A site that mixes small hydrophobic patches with aspartates and exposed backbone poses a chemical problem: a binder has to cover the greasy parts without stranding polar groups away from water. In this run a nanobody faced such a site, spread over helices, loops and short strands of a paired amphipathic helix protein from Schizophyllaceae.

The target sequence, possibly one domain of the protein: MDQRAAHTSRDESTSSRGPPPTPPLGTDLDVSDALSYLDTVKACFRDRPEVYREFLDAMKDLKNQSIDIRQCVDRVVELFRGYPDLIVGFNVFLPRGSILDPNTFAVVRLPGS

The starting nanobody: QVQLQESGGGLVQAGGSLRLSCAASGSSLRIPFAGWYRQAPGKQRELVAVINSREIVYADSVKGRFTISRDNAKNTVYLQMDSLRPEDTAVYYCNALLVRLAWRAYWGQGTQVTVSS

The predicted pose of the binder on its target:
Amino acid sequence: MDQRAAHTSRDESTSSRGPPPTPPLGTDLDVSDALSYLDTVKACFRDRPEVYREFLDAMKDLKNQSIDIRQCVDRVVELFRGYPDLIVGFNVFLPRGSILDPNTFAVVRLPGS
Amino acid sequence: QVQLQESGGGLVQAGGSLRLSCAASGSSLRIPFAGWYRQAPGKQRELVAVINSREIVYADSVKGRFTISRDNAKNTVYLQMDSLRPEDTAVYYCNALLVRLAWRAYWGQGTQVTVSS
Repeated sequence: MDQRAAHTSRDESTSSRGPPPTPPLGTDLDVSDALSYLDTVKACFRDRPEVYREFLDAMKDLKNQSIDIRQCVDRVVELFRGYPDLIVGFNVFLPRGSILDPNTFAVVRLPGS
Repeated sequence: QVQLQESGGGLVQAGGSLRLSCAASGSSLRIPFAGWYRQAPGKQRELVAVINSREIVYADSVKGRFTISRDNAKNTVYLQMDSLRPEDTAVYYCNALLVRLAWRAYWGQGTQVTVSS
């Protein structure tokens, strides 16, 4: 077991730096999944905290519409190079009809509901 | 420790049905994202269906014939395939994002579906 009991008092800060990110526009995001994913990203890049900060910046830029979904996913895929679990996990933040393909790591927009 | 076990493939006549299952082992497990993909010989792997907390999405070629579903109590994702056609012949792969202590994405080993005319 290499989990350091992040659910106890030993984990003096379970929140990400700053306020929790707001879900992207037009999503019904499960807040507990979003927080769990962010905690995982932060823990994964503890030795390189700039990666977590740049990830939060990409999400902020998407929310502010400074970049589009494809640009955001491209930045996330590059930031998380070598961490395919985190790349696929980003799907939970994408709006309806956009899928990050776990095979190619490209955004696929499918017609439909 | 955690594995995806696919089952339900086989040989079926055109117009027939198959149900694919993708079972994840583990306790206290959630599946925020799962999907079925297929690869025919000489072709790239393509999306068939995806299910997540917000929506279910199908490839146009299978819409109306295939149904993806999930049983969270059994940690299992299903693909019900009806009105099968020879062009549905492929190896079908399950992909799932599993959350227990960490977020991990897995691919199944694939199950062959062969639809004869």

Every structure and outcome here was predicted by a model, and none was checked in the laboratory. Each candidate was built on the best design so far, called the reference, and compared with it. Numbering runs sequentially along each chain and follows no antibody scheme.

## Candidate 1: a ring at 97

The CDR3 substitution p.Leu97Phe underperformed in silico. The binder's leucine had rested against Val88 and Gly89 on a target helix, and with phenylalanine the complex could not be modelled reliably. The rigid ring may have fitted that surface poorly.

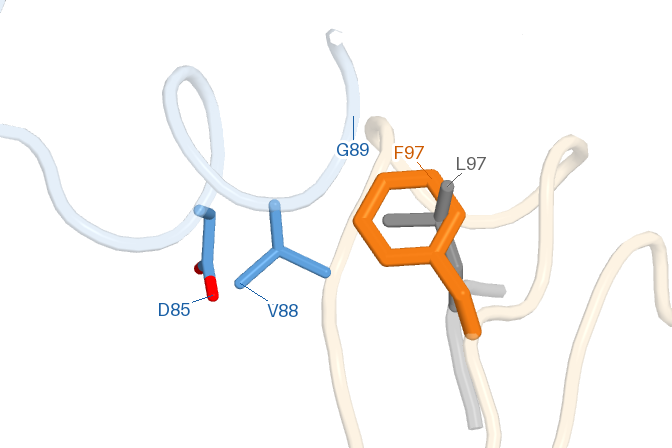
The p.Leu97Phe substitution, with the old side chain in gray, the new one in orange and target Asp85, Val88 and Gly89 in blue. The close-ups each come from a single predicted structure, whose polar contacts are dashed; the text goes by what most predictions agree on, which may be fewer bonds.

## Candidate 2: serine in CDR1

With p.Pro32Ser, the design came out behind in the prediction. Proline had touched target Asp33, whereas serine left the binding arrangement uncertain. Losing either nonpolar surface or loop stiffness could have been responsible.

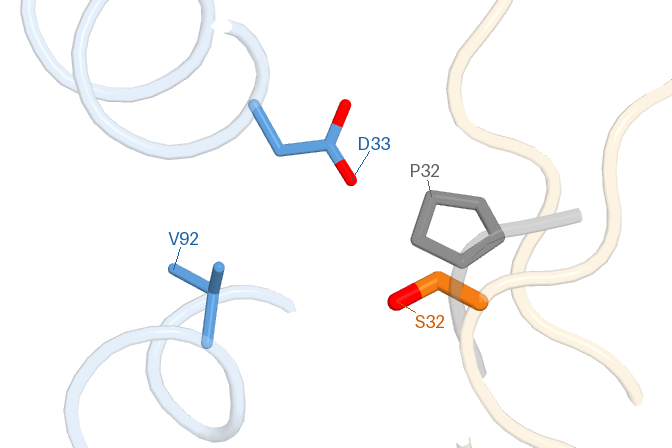
The p.Pro32Ser substitution beside target Asp33 and Val92.

## Candidate 3: a methyl group at 97

The p.Leu97Ala candidate fell far behind the reference. No dependable complex emerged, but alanine was presumably too short to replace leucine against target Val88 and Gly89.

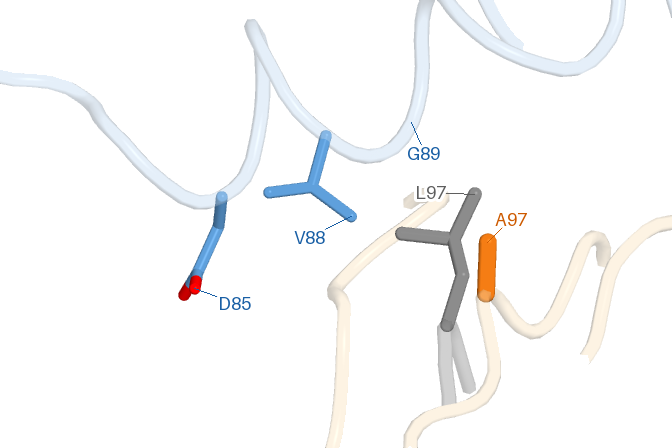
The p.Leu97Ala substitution near target Asp85, Val88 and Gly89.

## Candidate 4: changes in CDR2 and CDR3

Together, p.Ile56Leu/p.Trp103His/p.Ala105Arg underperformed by a wide margin. Binder Ile56 had only grazed the target, but Trp103 had lain across target Asp33, Ser36, Tyr37, Thr40, Gly89 and Val92, hydrogen-bonding to Ser36. Binder Ala105 had met target Asp85 and Val88. The variant could not be placed with confidence. Shrinking the tryptophan was a plausible cause, although no substitution was isolated.

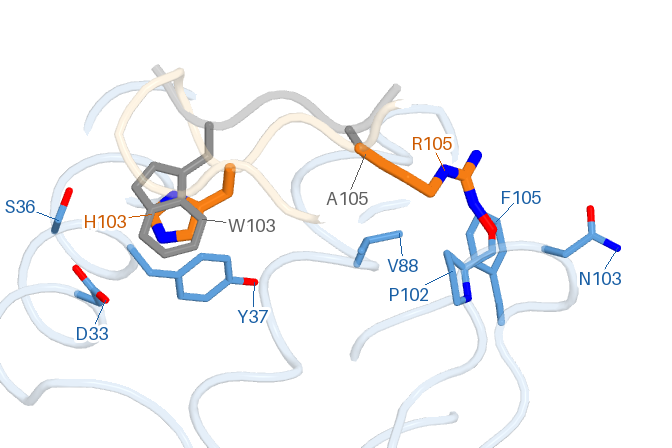
The p.Trp103His/p.Ala105Arg substitutions with target residues including Asp33, Ser36, Tyr37 and Val88.

## Candidate 5: arginine at 95

The prediction put p.Asn95Arg behind the reference. This CDR3 asparagine had leaned on target Pro102, and arginine hydrogen-bonded to that residue's backbone instead. The nanobody shifted: its Pro32 gained contacts, but its Trp107 lost target Pro102 and Asn103, and its Arg54 approached the like charge of target Arg96. Those costs probably outweighed the new bond.

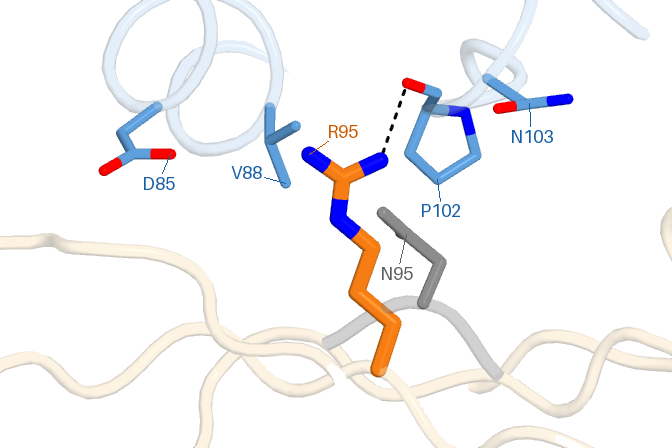
The p.Asn95Arg substitution near target Pro102 and Asn103.

## Candidate 6: isoleucine at 54

In CDR2, p.Arg54Ile underperformed in silico. Arginine had touched target Asp28 and hydrogen-bonded to the backbone of target Asn91, Val92 and Leu94. Isoleucine lay against target Arg96 and kept the main-chain bond to it, but a hydrocarbon side chain cannot donate hydrogen bonds, which likely explained the setback.

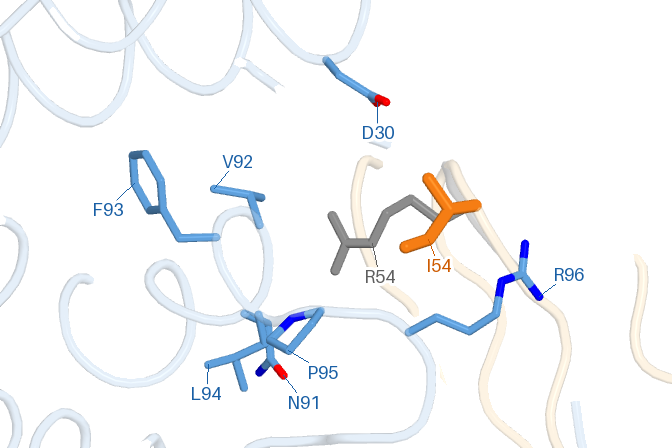
The p.Arg54Ile substitution beside target Asn91, Val92, Leu94 and Arg96.

## Candidate 7: redistributing charge

The combination p.Glu55Trp/p.Val99Lys/p.Arg104Asp finished about level and was not kept. Binder Trp55 gave up a hydrogen bond to the backbone of target Gly97 while spreading over target Pro95, Arg96 and Ile99. Binder Lys99 stayed peripheral, and Asp104 sat near the negative target Asp85. Gains and losses may have cancelled.

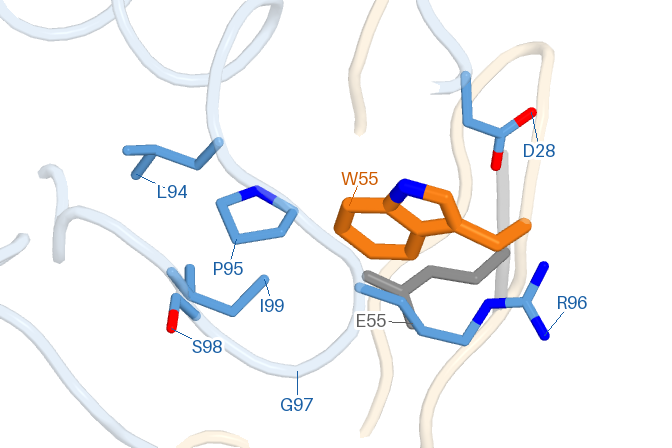
The p.Glu55Trp substitution near target Pro95, Arg96, Gly97 and Ile99.

## Candidate 8: reshaping CDR1

The p.Ser28Asn/p.Pro32Phe/p.Phe33Thr candidate came out behind. Binder position 28 made no lasting contact either way. Phe32 kept the contact with target Asp33 and added Asn91 and Val92, but Thr33 lost the old ring's hold on target Asn91 and Ile99. The blame could not be assigned to one substitution.

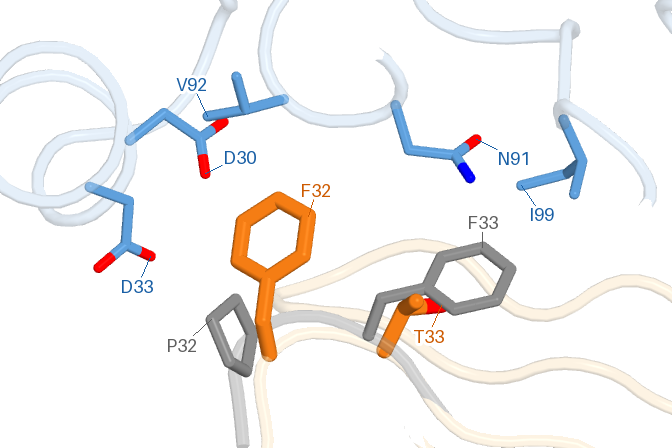
The p.Pro32Phe/p.Phe33Thr substitutions with target Asp33, Asn91, Val92 and Ile99.

## Candidate 9: leucine at 105

In CDR3, p.Ala105Leu outperformed the starting design by a large margin in silico and became the reference. Alanine had touched target Val88 and made a main-chain hydrogen bond to Asp85. Leucine lacked that bond here but covered target Pro84, Asp85 and Val88, suggesting that the longer side chain fitted this helical patch more fully. Nearby contacts rearranged: binder Phe33 traded target Ile99 for Val88, and binder Arg45 gained a hydrogen bond to target Asn103.

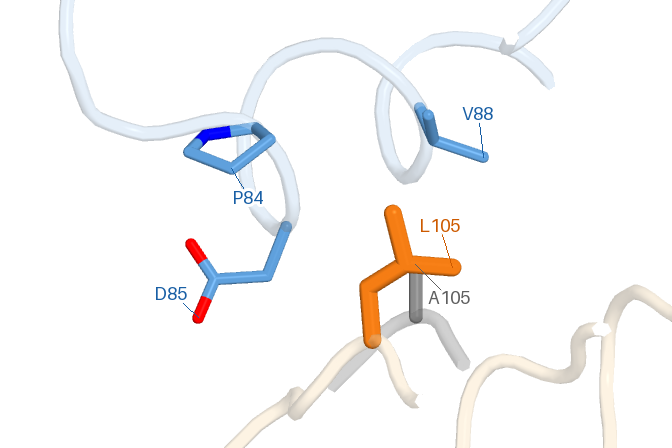
The p.Ala105Leu substitution beside target Pro84, Asp85 and Val88.

## Candidate 10: a shorter acid at 55

On the Leu105 background, p.Glu55Asp underperformed. Aspartate kept the bond to target Gly97 and added a salt bridge with target Arg96. However, binder Arg54 lost its contact with that arginine and its bond to the backbone of target Pro95, so the bridge may have come at a neighbour's expense.

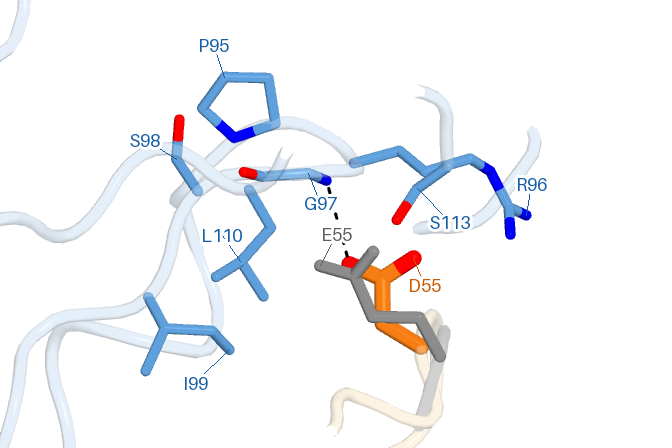
The p.Glu55Asp substitution near target Pro95, Arg96 and Gly97.

## Candidate 11: a ring at 32

Tried alone, p.Pro32Phe came out behind in the prediction. Proline by now only brushed target Asp33, whereas phenylalanine reached target Asn91 and Val92. Despite other gains, binder Phe33 lost target Val88, and binder Arg54 lost contacts with target Leu94 and Pro95. Accommodating the ring apparently carried a cost.

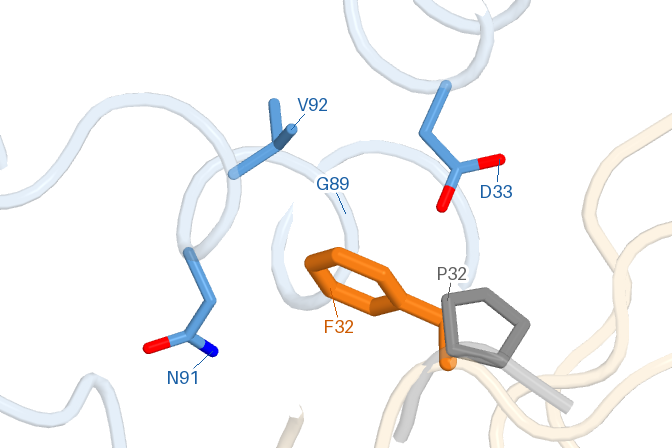
The p.Pro32Phe substitution with target Asp33, Asn91 and Val92.

## Candidate 12: tyrosine at 97

The p.Leu97Tyr candidate underperformed heavily. Leucine had sat against target Asp85 and Val88, and tyrosine yielded no trustworthy arrangement. Taken with phenylalanine and alanine, this pointed to a spot suited to a medium-sized aliphatic side chain.

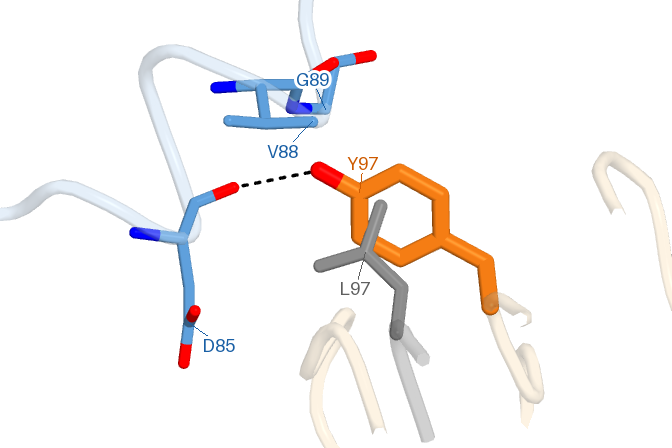
The p.Leu97Tyr substitution near target Asp85, Val88 and Gly89.

## Candidate 13: isoleucine at 33

With p.Phe33Ile, the prediction was essentially unchanged, and the reference stayed. Isoleucine retained target Asn91 and Pro102 but let go of Val88. Among other rearrangements, binder Tyr37 hydrogen-bonded to target Asp101 and binder Val50 met target Ile99, perhaps compensating for the missing ring.

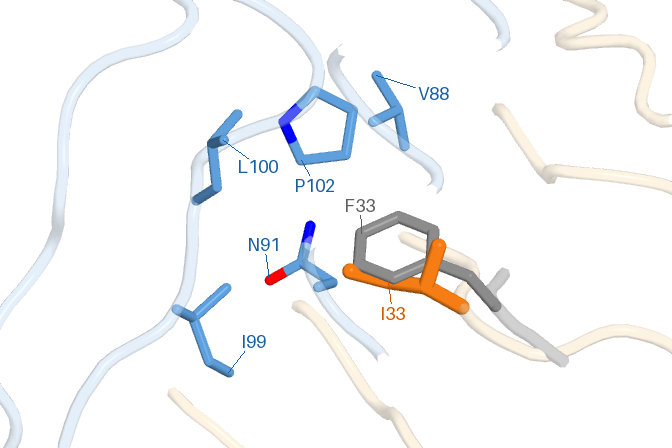
The p.Phe33Ile substitution among target Val88, Asn91, Ile99 and Pro102.

## Candidate 14: leucine at 50

The CDR2 substitution p.Val50Leu trailed the reference. Leucine pressed against target Ile99, which valine had scarcely reached. Binder Arg45 lost packing against target Asn103 and binder Arg54 lost its bond to target Pro95, but both losses had also occurred in the neutral candidate 13. The contacts did not clearly explain this result.

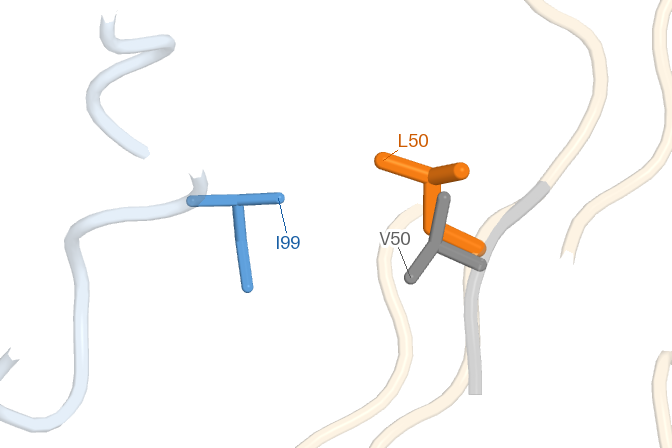
The p.Val50Leu substitution beside target Ile99.

## Candidate 15: changes in CDR1 and CDR2

Combined, p.Pro32Phe/p.Phe33Ile/p.Glu55Asp came out ahead in the prediction, and all three joined Leu105 in the reference. Binder Phe32 reached target Asn91 and Val92, Ile33 kept only target Pro102, and Asp55 added contact with target Ile99 and a salt bridge to Arg96.

Against the same reference, two of these substitutions had individually underperformed and one had tied, so the benefit depended on combining them. One possibility was that the smaller residue at binder position 33 made room for a ring at 32.

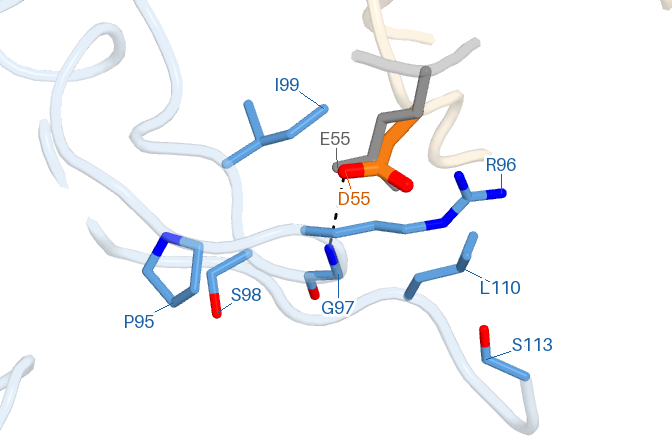
The p.Glu55Asp substitution with target Arg96, Gly97 and Ile99.

## Candidate 16: asparagine at 28

The p.Ser28Asn candidate roughly tied with the reference and was not carried forward. Neither side chain engaged the target consistently from this CDR1 position, which fitted the lack of change.

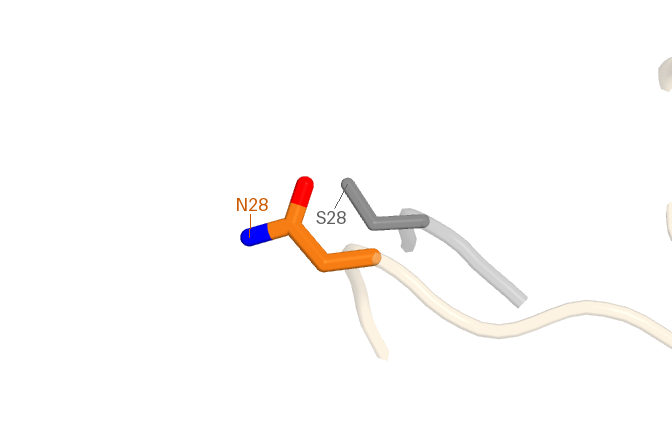
The p.Ser28Asn substitution, with no target residue close enough to be drawn.

## Candidate 17: an acid at 102

In CDR3, p.Ala102Asp made no appreciable difference in silico and was left out. Alanine had no stable partner, and aspartate merely skimmed target Thr40, probably leaving its charge in water.

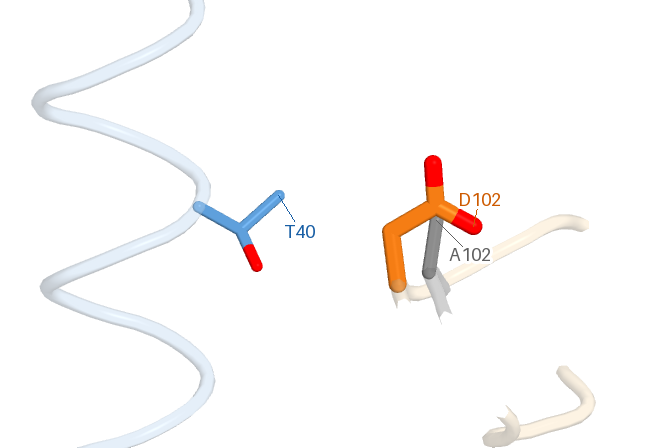
The p.Ala102Asp substitution near target Thr40.

## What the predictions favored

The best design was candidate 15, which carried p.Pro32Phe/p.Phe33Ile/p.Glu55Asp/p.Ala105Leu. It far outperformed the starting nanobody in silico and had a confidently modelled interface.

Its sequence: QVQLQESGGGLVQAGGSLRLSCAASGSSLRIFIAGWYRQAPGKQRELVAVINSRDIVYADSVKGRFTISRDNAKNTVYLQMDSLRPEDTAVYYCNALLVRLAWRLYWGQGTQVTVSS

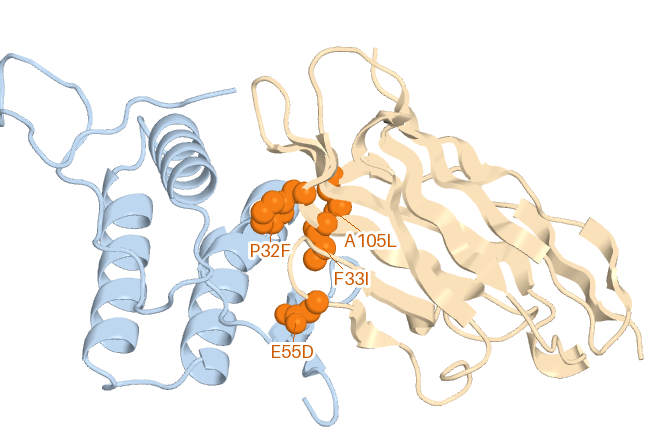
The whole final complex, with the target in pale blue, the binder in pale orange and side chains that differ from the start as orange spheres.

Against the target's helices, the predictions favored a hydrophobic CDR3. Binder Trp103 provided a broad ring and a hydrogen bond to target Ser36, while Leu97 lay against target Asp85 and Val88. Leucine at binder position 105 gave the only large single-step gain, although its listed contact in the final complex was a main-chain bond to target Asp85. Binder Arg30 and Arg104 paired with target Asp33 and Asp85, respectively.

Along the target loop from Leu94 to Gly97, the favored chemistry was polar: arginine at binder position 54 to bond with exposed backbone, and an acid at 55 beside target Arg96. Aspartate there helped only in company with an aromatic residue at binder position 32 and an aliphatic one at 33.

The predictions argued against rings or alanine at binder position 97, serine at 32, isoleucine at 54, leucine at 50 and arginine at 95. Several of these made new contacts and still came out behind, so an added contact was best judged together with what happened to its neighbours.